# Editing a minibinder against the bacterial Pathogenicity locus protein

The target was the bacterial protein named Pathogenicity locus, or possibly one domain of it.

Target sequence: MIRQKEVVKDFQRIPGVGKSIAQDLWDMGFRSVSELENGNPDALYQGLCDLKGCQVDRCMLYVFRCAVYFASESSPDPELLKWWNWKD

Starting binder sequence: HRRAERELWRLFRRLRRNRRAFRRFLRDVAEGRDISGLSRAERLLAEQLRDTGGAREILEAYREGPLSEEERAFPLRFYITQAVEEVRRQ

Modelled complex:
């Protein structure tokens, strides 16, 4: 059995992701940061909306854009780790 | 719940309008200063900022010049919203 607390804590390395969103990622079925690699931020946003049963703050789409970048990039640009820079 | 939410949105407006208070608050949070003497709203926001590393990241952006009111409002609103959601979970 995967240690849920360890995984949820590791999700918090993602910019903008605290305890609550990290738990949401677990509840959405994610078990590691690497599973976000090459993910679709729009699908992640919709998945969170589905989990919550309502439309969540659009900033979560920007956080998910940053999260996919964070998971995909081995040498990330510090400016692109600022989730608010992923605003359209 | 409703009282805590109102206090958080009041804090949002105060920090949005007051660049010096905003910067001081972020610095205190990023430096790990004791926040137990702060209001409930301030502690809730500080916890979100510490959980995410957001205080340090915003301060780093601020080093290249003061953030405008709009630039402060955008990331600040997000962390306030997360604090409100945490309160609602209780």

Every structure and outcome described here came from computational prediction, and none was measured.

Round 1. The edits were Asp51→Arg + Phe78→Pro. Asp51, in binder helix 3, lay against target Lys19, while Phe78, in helix 5, covered a largely nonpolar target patch of Gly16, Cys59, Met60, Val63 and Trp83. The pair was a predicted regression from the starting design, which remained the incumbent. The variant could not be placed reliably on the target. Positive charge beside a lysine and proline within a helix were both plausible liabilities, but this round could not separate them.

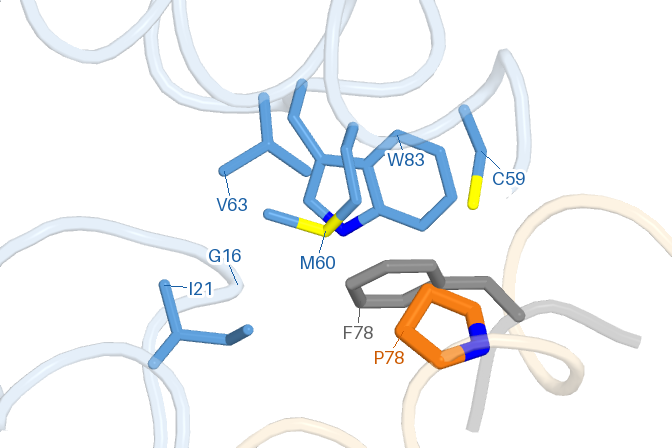
Phe78→Pro beside target Gly16, Ile21, Cys59, Met60, Val63 and Trp83, with the old side chain gray, the new one orange and target residues blue. Only one of the repeated predictions is pictured each time, with dashes for its possible hydrogen bonds; only those that persist from model to model count as bonds in the text.

Round 2. Ala61→Glu changed a helix 4 residue that only grazed target Lys82. Judged against the incumbent, the modelled hold was neither firmer nor looser, and the edit was not kept. Glu61 formed a salt bridge with Lys82 but also approached target Glu79, so attraction and repulsion may have cancelled. Elsewhere, new salt bridges to target Lys52 and Asp24 came with the loss of binder Pro75's contact with target Trp84.

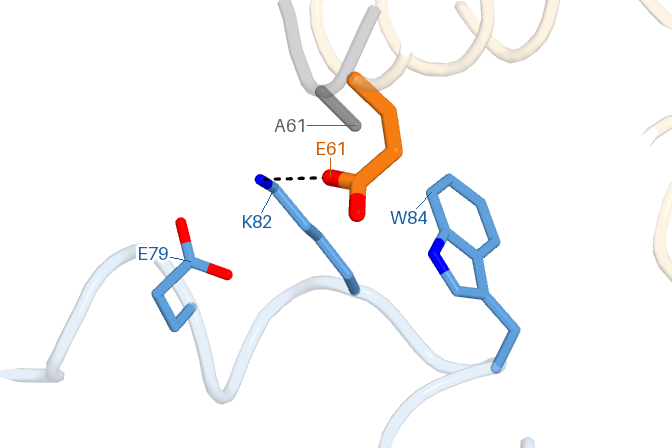
Ala61→Glu with target Glu79, Lys82 and Trp84.

Round 3. Arg89→Tyr replaced a helix 5 residue that hydrogen-bonded to target Ser20 and sat near the like charge of target Lys52. Under this edit, predicted affinity went down. No dependable arrangement of the complex emerged. Any relief of repulsion was perhaps outweighed by losing arginine's flexible reach to Ser20.

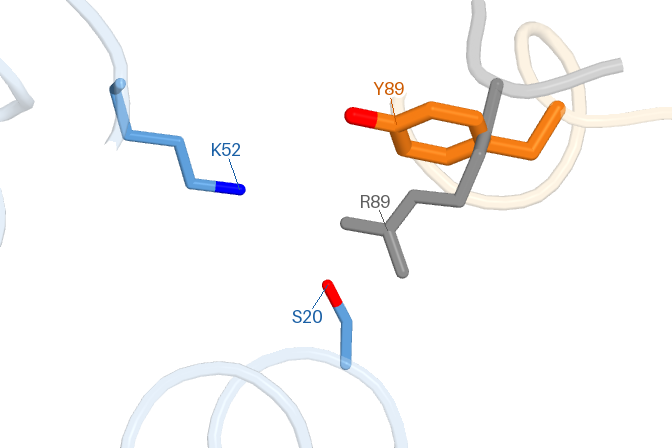
Arg89→Tyr with target Ser20 and Lys52.

Round 4. Pro75→Tyr + Phe78→Gln altered two helix 5 residues, the first resting on target Trp84 and the second on the nonpolar patch around target Met60. According to the prediction, the pair made the binder worse at holding the target. Its placement became uncertain. A polar amide may have suited that patch poorly, or tyrosine may have crowded Trp84, but neither edit was tested alone.

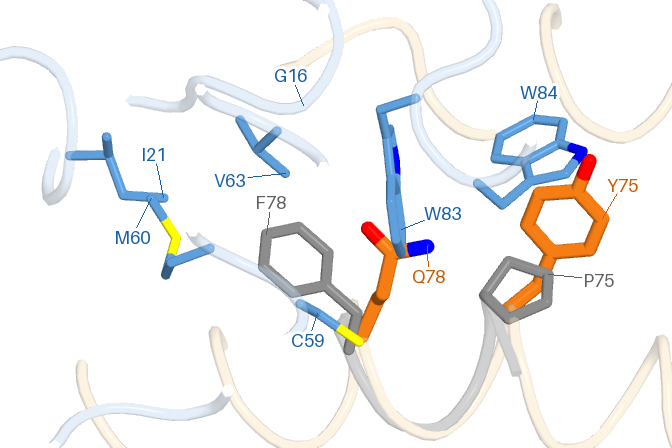
Pro75→Tyr + Phe78→Gln, overlaid on the earlier design's pose, with target residues including Met60, Val63, Trp83 and Trp84.

Round 5. Asp51→Arg, by itself, reversed the charge next to target Lys19. Computed binding showed a loss relative to the incumbent. There was no trustworthy complex to inspect, but repulsion between arginine and lysine was a reasonable inference. This edit therefore did harm even without the proline of round 1.

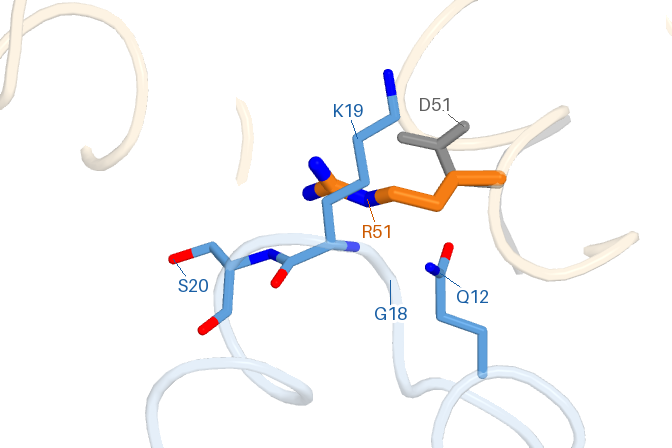
Asp51→Arg, overlaid on the earlier design's pose, with target Gln12, Gly18, Lys19 and Ser20.

Round 6. Phe78→Ile put a branched aliphatic side chain in place of the ring lying on target Gly16, Cys59, Met60, Val63 and Trp83. The prediction was essentially no change from the incumbent, so Phe78 stayed. The binder shifted, however, leaving Ile78 just brushing target Ile21. Several contacts went, including binder Phe74's with target Tyr62, while binder Glu57, Glu60 and Glu64 picked up target Trp83, Trp84 and Lys82, respectively. Those helix 4 contacts may have compensated for the lost packing.

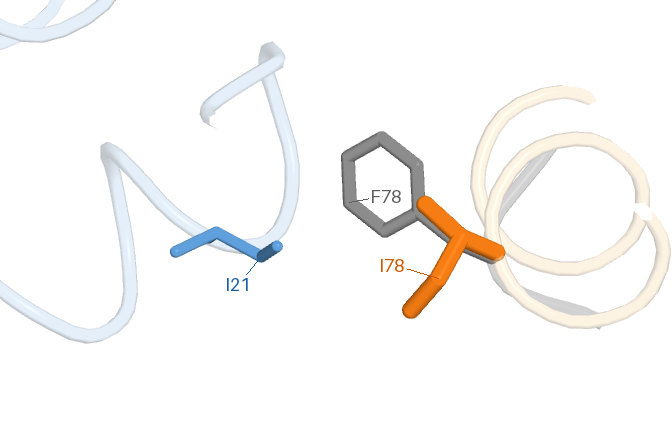
Phe78→Ile near target Ile21, with the old binder overlaid on the new pose.

Round 7. Glu57→Phe changed a helix 4 residue in glancing contact with target Pro15, Lys82 and Trp84. Against the incumbent, the variant's predicted hold was looser. It found no well-defined seat on the target, possibly because a rigid ring was too bulky for this spot.

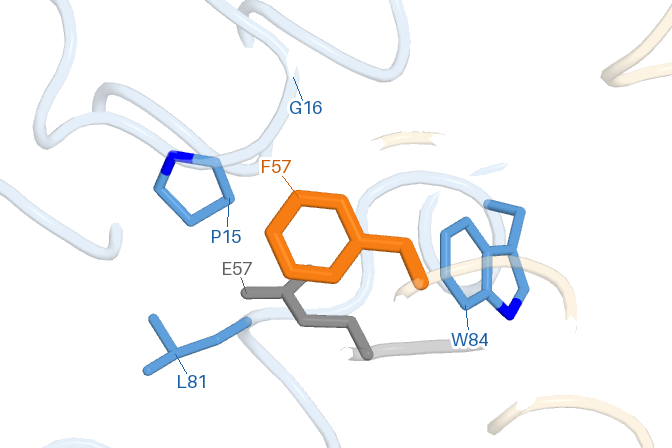
Glu57→Phe with target Pro15, Gly16, Leu81 and Trp84.

Round 8. The edits were Ala61→Lys + Phe74→Tyr. Ala61 scarcely reached target Lys82, whereas Phe74, in helix 5, nestled among target Cys59, Tyr62, Trp83, Trp84 and Lys87. Expected affinity fell. The binding geometry was left unresolved. Lysine near Lys82 could have been repelled, and a hydroxyl could have been costly to bury among the aromatic rings, but the blame could not be assigned.

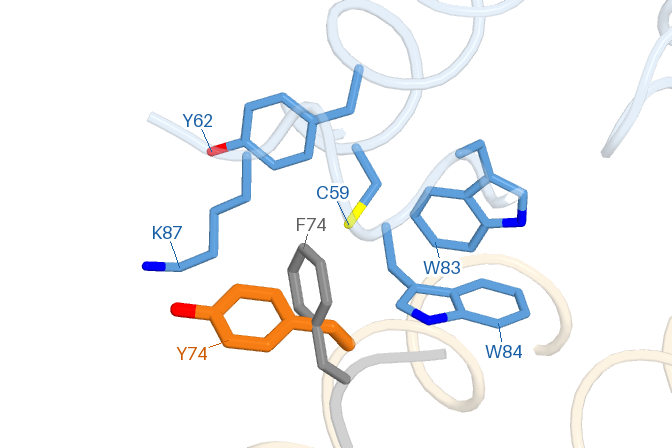
Phe74→Tyr with target Cys59, Tyr62, Trp83, Trp84 and Lys87.

Round 9. Pro75→Ile replaced the helix 5 proline that rested on target Trp84. The prediction made the binder far better at holding the target, and this variant became the incumbent. Ile75 touched the same tryptophan, so the contacts alone did not explain the gain. Isoleucine may have fitted the indole more closely, or steadied the helix carrying binder Phe74 and Phe78 by restoring a backbone NH.

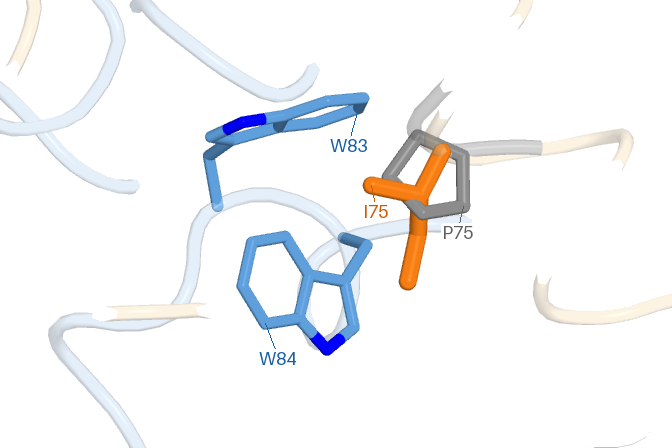
Pro75→Ile with target Trp83 and Trp84.

Round 10. Asp51→Arg was applied to the new incumbent, in which Asp51 lay against target Lys19 and made a backbone hydrogen bond to target Gln12. Predicted binding suffered a large loss. The binder no longer docked convincingly, suggesting that Ile75 could not offset an unfavorable charge near Lys19.

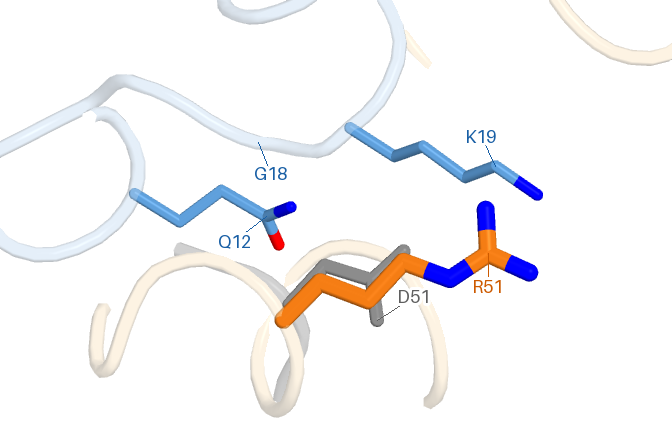
Asp51→Arg with target Gln12, Gly18 and Lys19.

Round 11. Glu64→Pro removed a helix 4 carboxylate that formed a salt bridge with target Lys82 but also lay near target Glu79. The computed result was about level with the incumbent, and Glu64 was retained. Pro64 made no persistent contact with the target. As in round 2, the attraction and repulsion here may have roughly balanced.

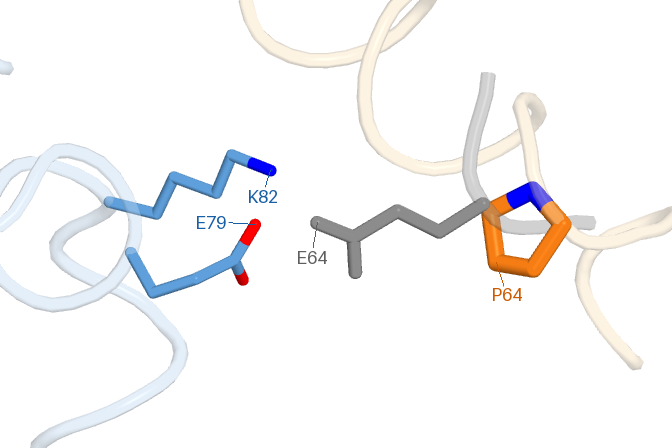
Glu64→Pro with target Glu79 and Lys82.

Round 12. Tyr79→Phe took the hydroxyl off a helix 5 residue that both hydrogen-bonded to target Trp83 and leaned against it. Judged against the incumbent, the modelled hold was far looser. No reliable complex remained. Since the ring was preserved, the hydroxyl's hydrogen bond was probably an important anchor.

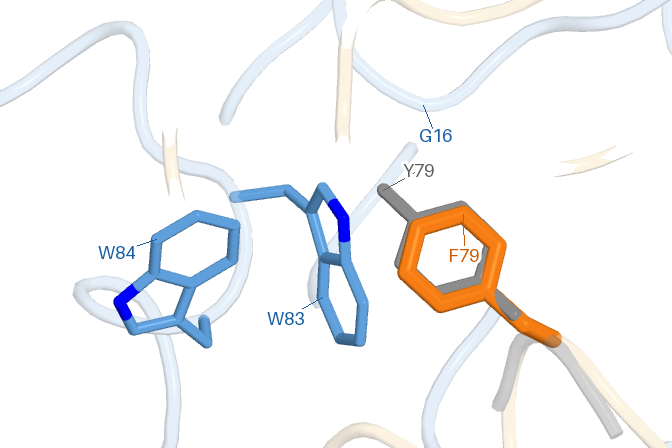
Tyr79→Phe with target Gly16, Trp83 and Trp84.

Round 13. Tyr62→Phe removed the hydroxyl from the binder's own Tyr62, a helix 4 residue with no lasting target contact. Predicted affinity went up, and the edit joined Ile75 in the incumbent. Phe62 did not engage the target either, so the contacts offered no explanation. Better packing within the binder was one possibility.

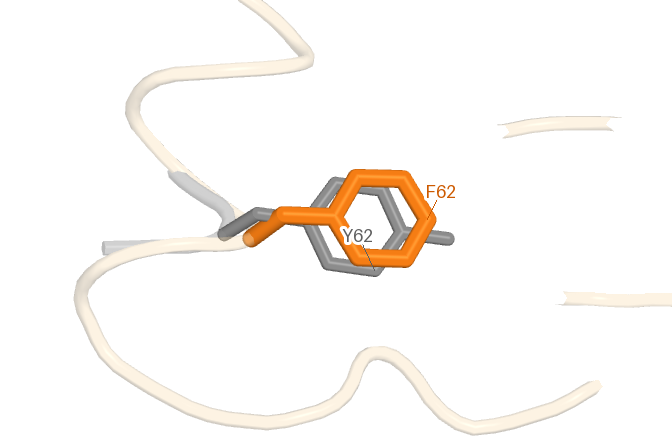
Binder Tyr62→Phe, with no target residue near enough to be drawn.

Round 14. Asp51→Arg was made in the Phe62 background, where Asp51 still touched target Lys19 and kept its backbone hydrogen bond to target Gln12. According to the prediction, the binder became far worse at holding the target. Its position was again poorly defined, consistent with the same charge conflict in each background.

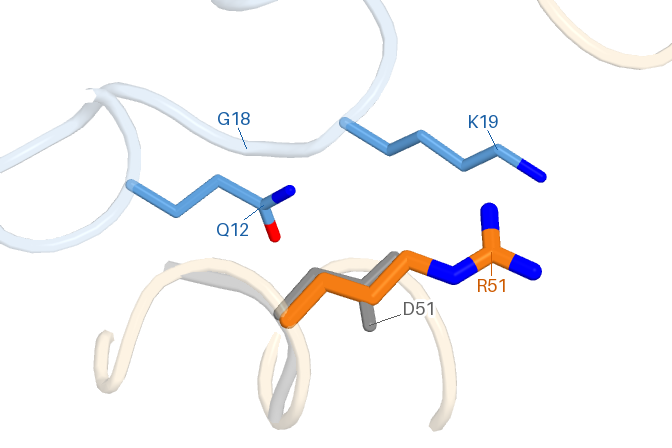
Asp51→Arg beside target Gln12, Gly18 and Lys19.

Round 15. Thr52→Ser + Glu57→Ala shortened two side chains. Thr52, in helix 3, lay on target Gly16 and Val17, and Glu57 by now rested against target Trp84. Computed binding showed a gain over the incumbent, and both edits were carried forward. Ser52 kept its packing and added a hydrogen bond between its backbone and that of Gly16. Ala57 still touched Trp84, and binder Glu60 gained contact with target Lys82. Smaller side chains may have allowed a closer approach, though neither edit could be credited separately.

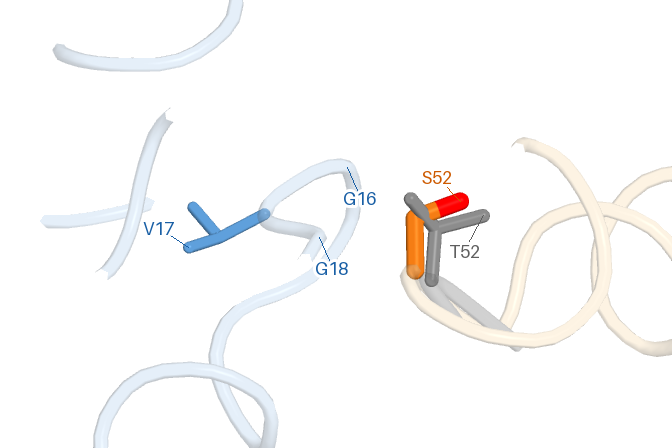
Thr52→Ser with target Gly16, Val17 and Gly18.

Round 16. The edits were Ala61→Leu + Thr81→Glu. Ala61 now sat against target Lys82, while Thr81, in helix 5, only skimmed target Asp57. The pair was a large predicted regression, and the incumbent stood. Leu61 contacted target Trp84 instead, and Glu81 brought negative charge close to Asp57. Binder Asp51 lost its contacts with target Gln12 and Lys19, and binder Ser52 lost its hydrogen bond to target Gly16. Added bulk, repulsion or both may have levered helix 3 away.

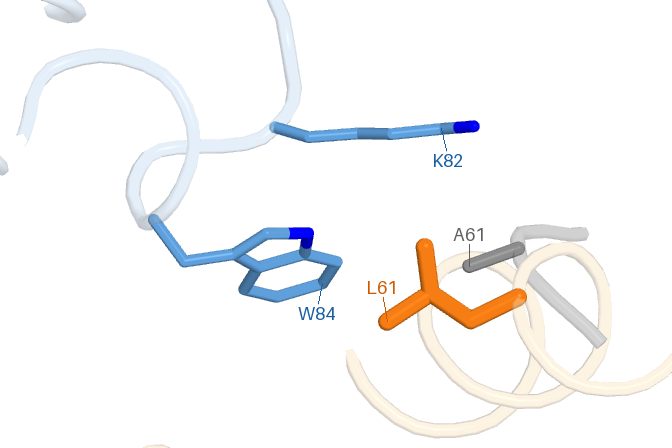
Ala61→Leu with target Lys82 and Trp84.

The best design overall was that of round 15, carrying Thr52→Ser + Glu57→Ala + Tyr62→Phe + Pro75→Ile. It was predicted to bind far better than the start, with a confidently modelled interface.

Final binder sequence: HRRAERELWRLFRRLRRNRRAFRRFLRDVAEGRDISGLSRAERLLAEQLRDSGGARAILEAFREGPLSEEERAFILRFYITQAVEEVRRQ

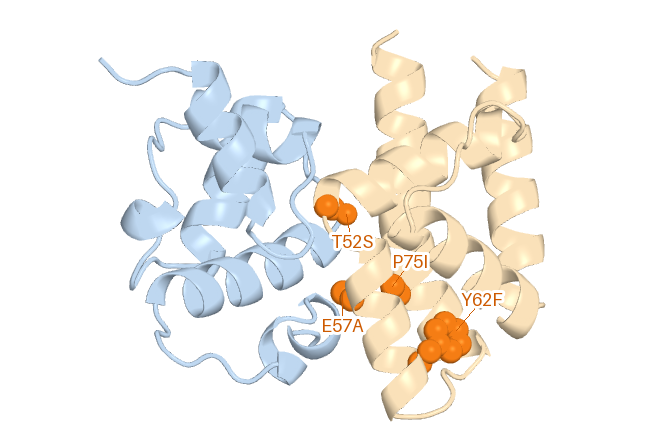
The whole final complex, with the target pale blue, the binder pale orange and side chains that differ from the start as orange spheres.

The predictions favored a largely nonpolar helix 5 face against target Trp83, Trp84 and the patch around Met60. That meant phenylalanine at binder position 74, isoleucine at 75, and tyrosine at 79 with its hydroxyl available to Trp83. Phe78 covered the patch, although isoleucine was tolerated with a shift of the binder. Binder Ile58 on target Trp84, Gln82 on target Ile21 and the Arg77 salt bridge to target Asp57 also formed part of the interface, but were never varied.

Around this core, the predictions favored aspartate at binder position 51 beside target Lys19, the small pair Ser52 and Ala57, and phenylalanine at 62, away from the interface. Adding a glutamate at 61 or removing one at 64, near target Glu79 and Lys82, made little difference. The single edits to avoid were arginine at 51, phenylalanine at 57 or 79, and tyrosine at 89. Proline or glutamine at 78, tyrosine at 74 or 75, lysine or leucine at 61, and glutamate at 81 appeared only in unfavorable pairs, so the case against each was less certain.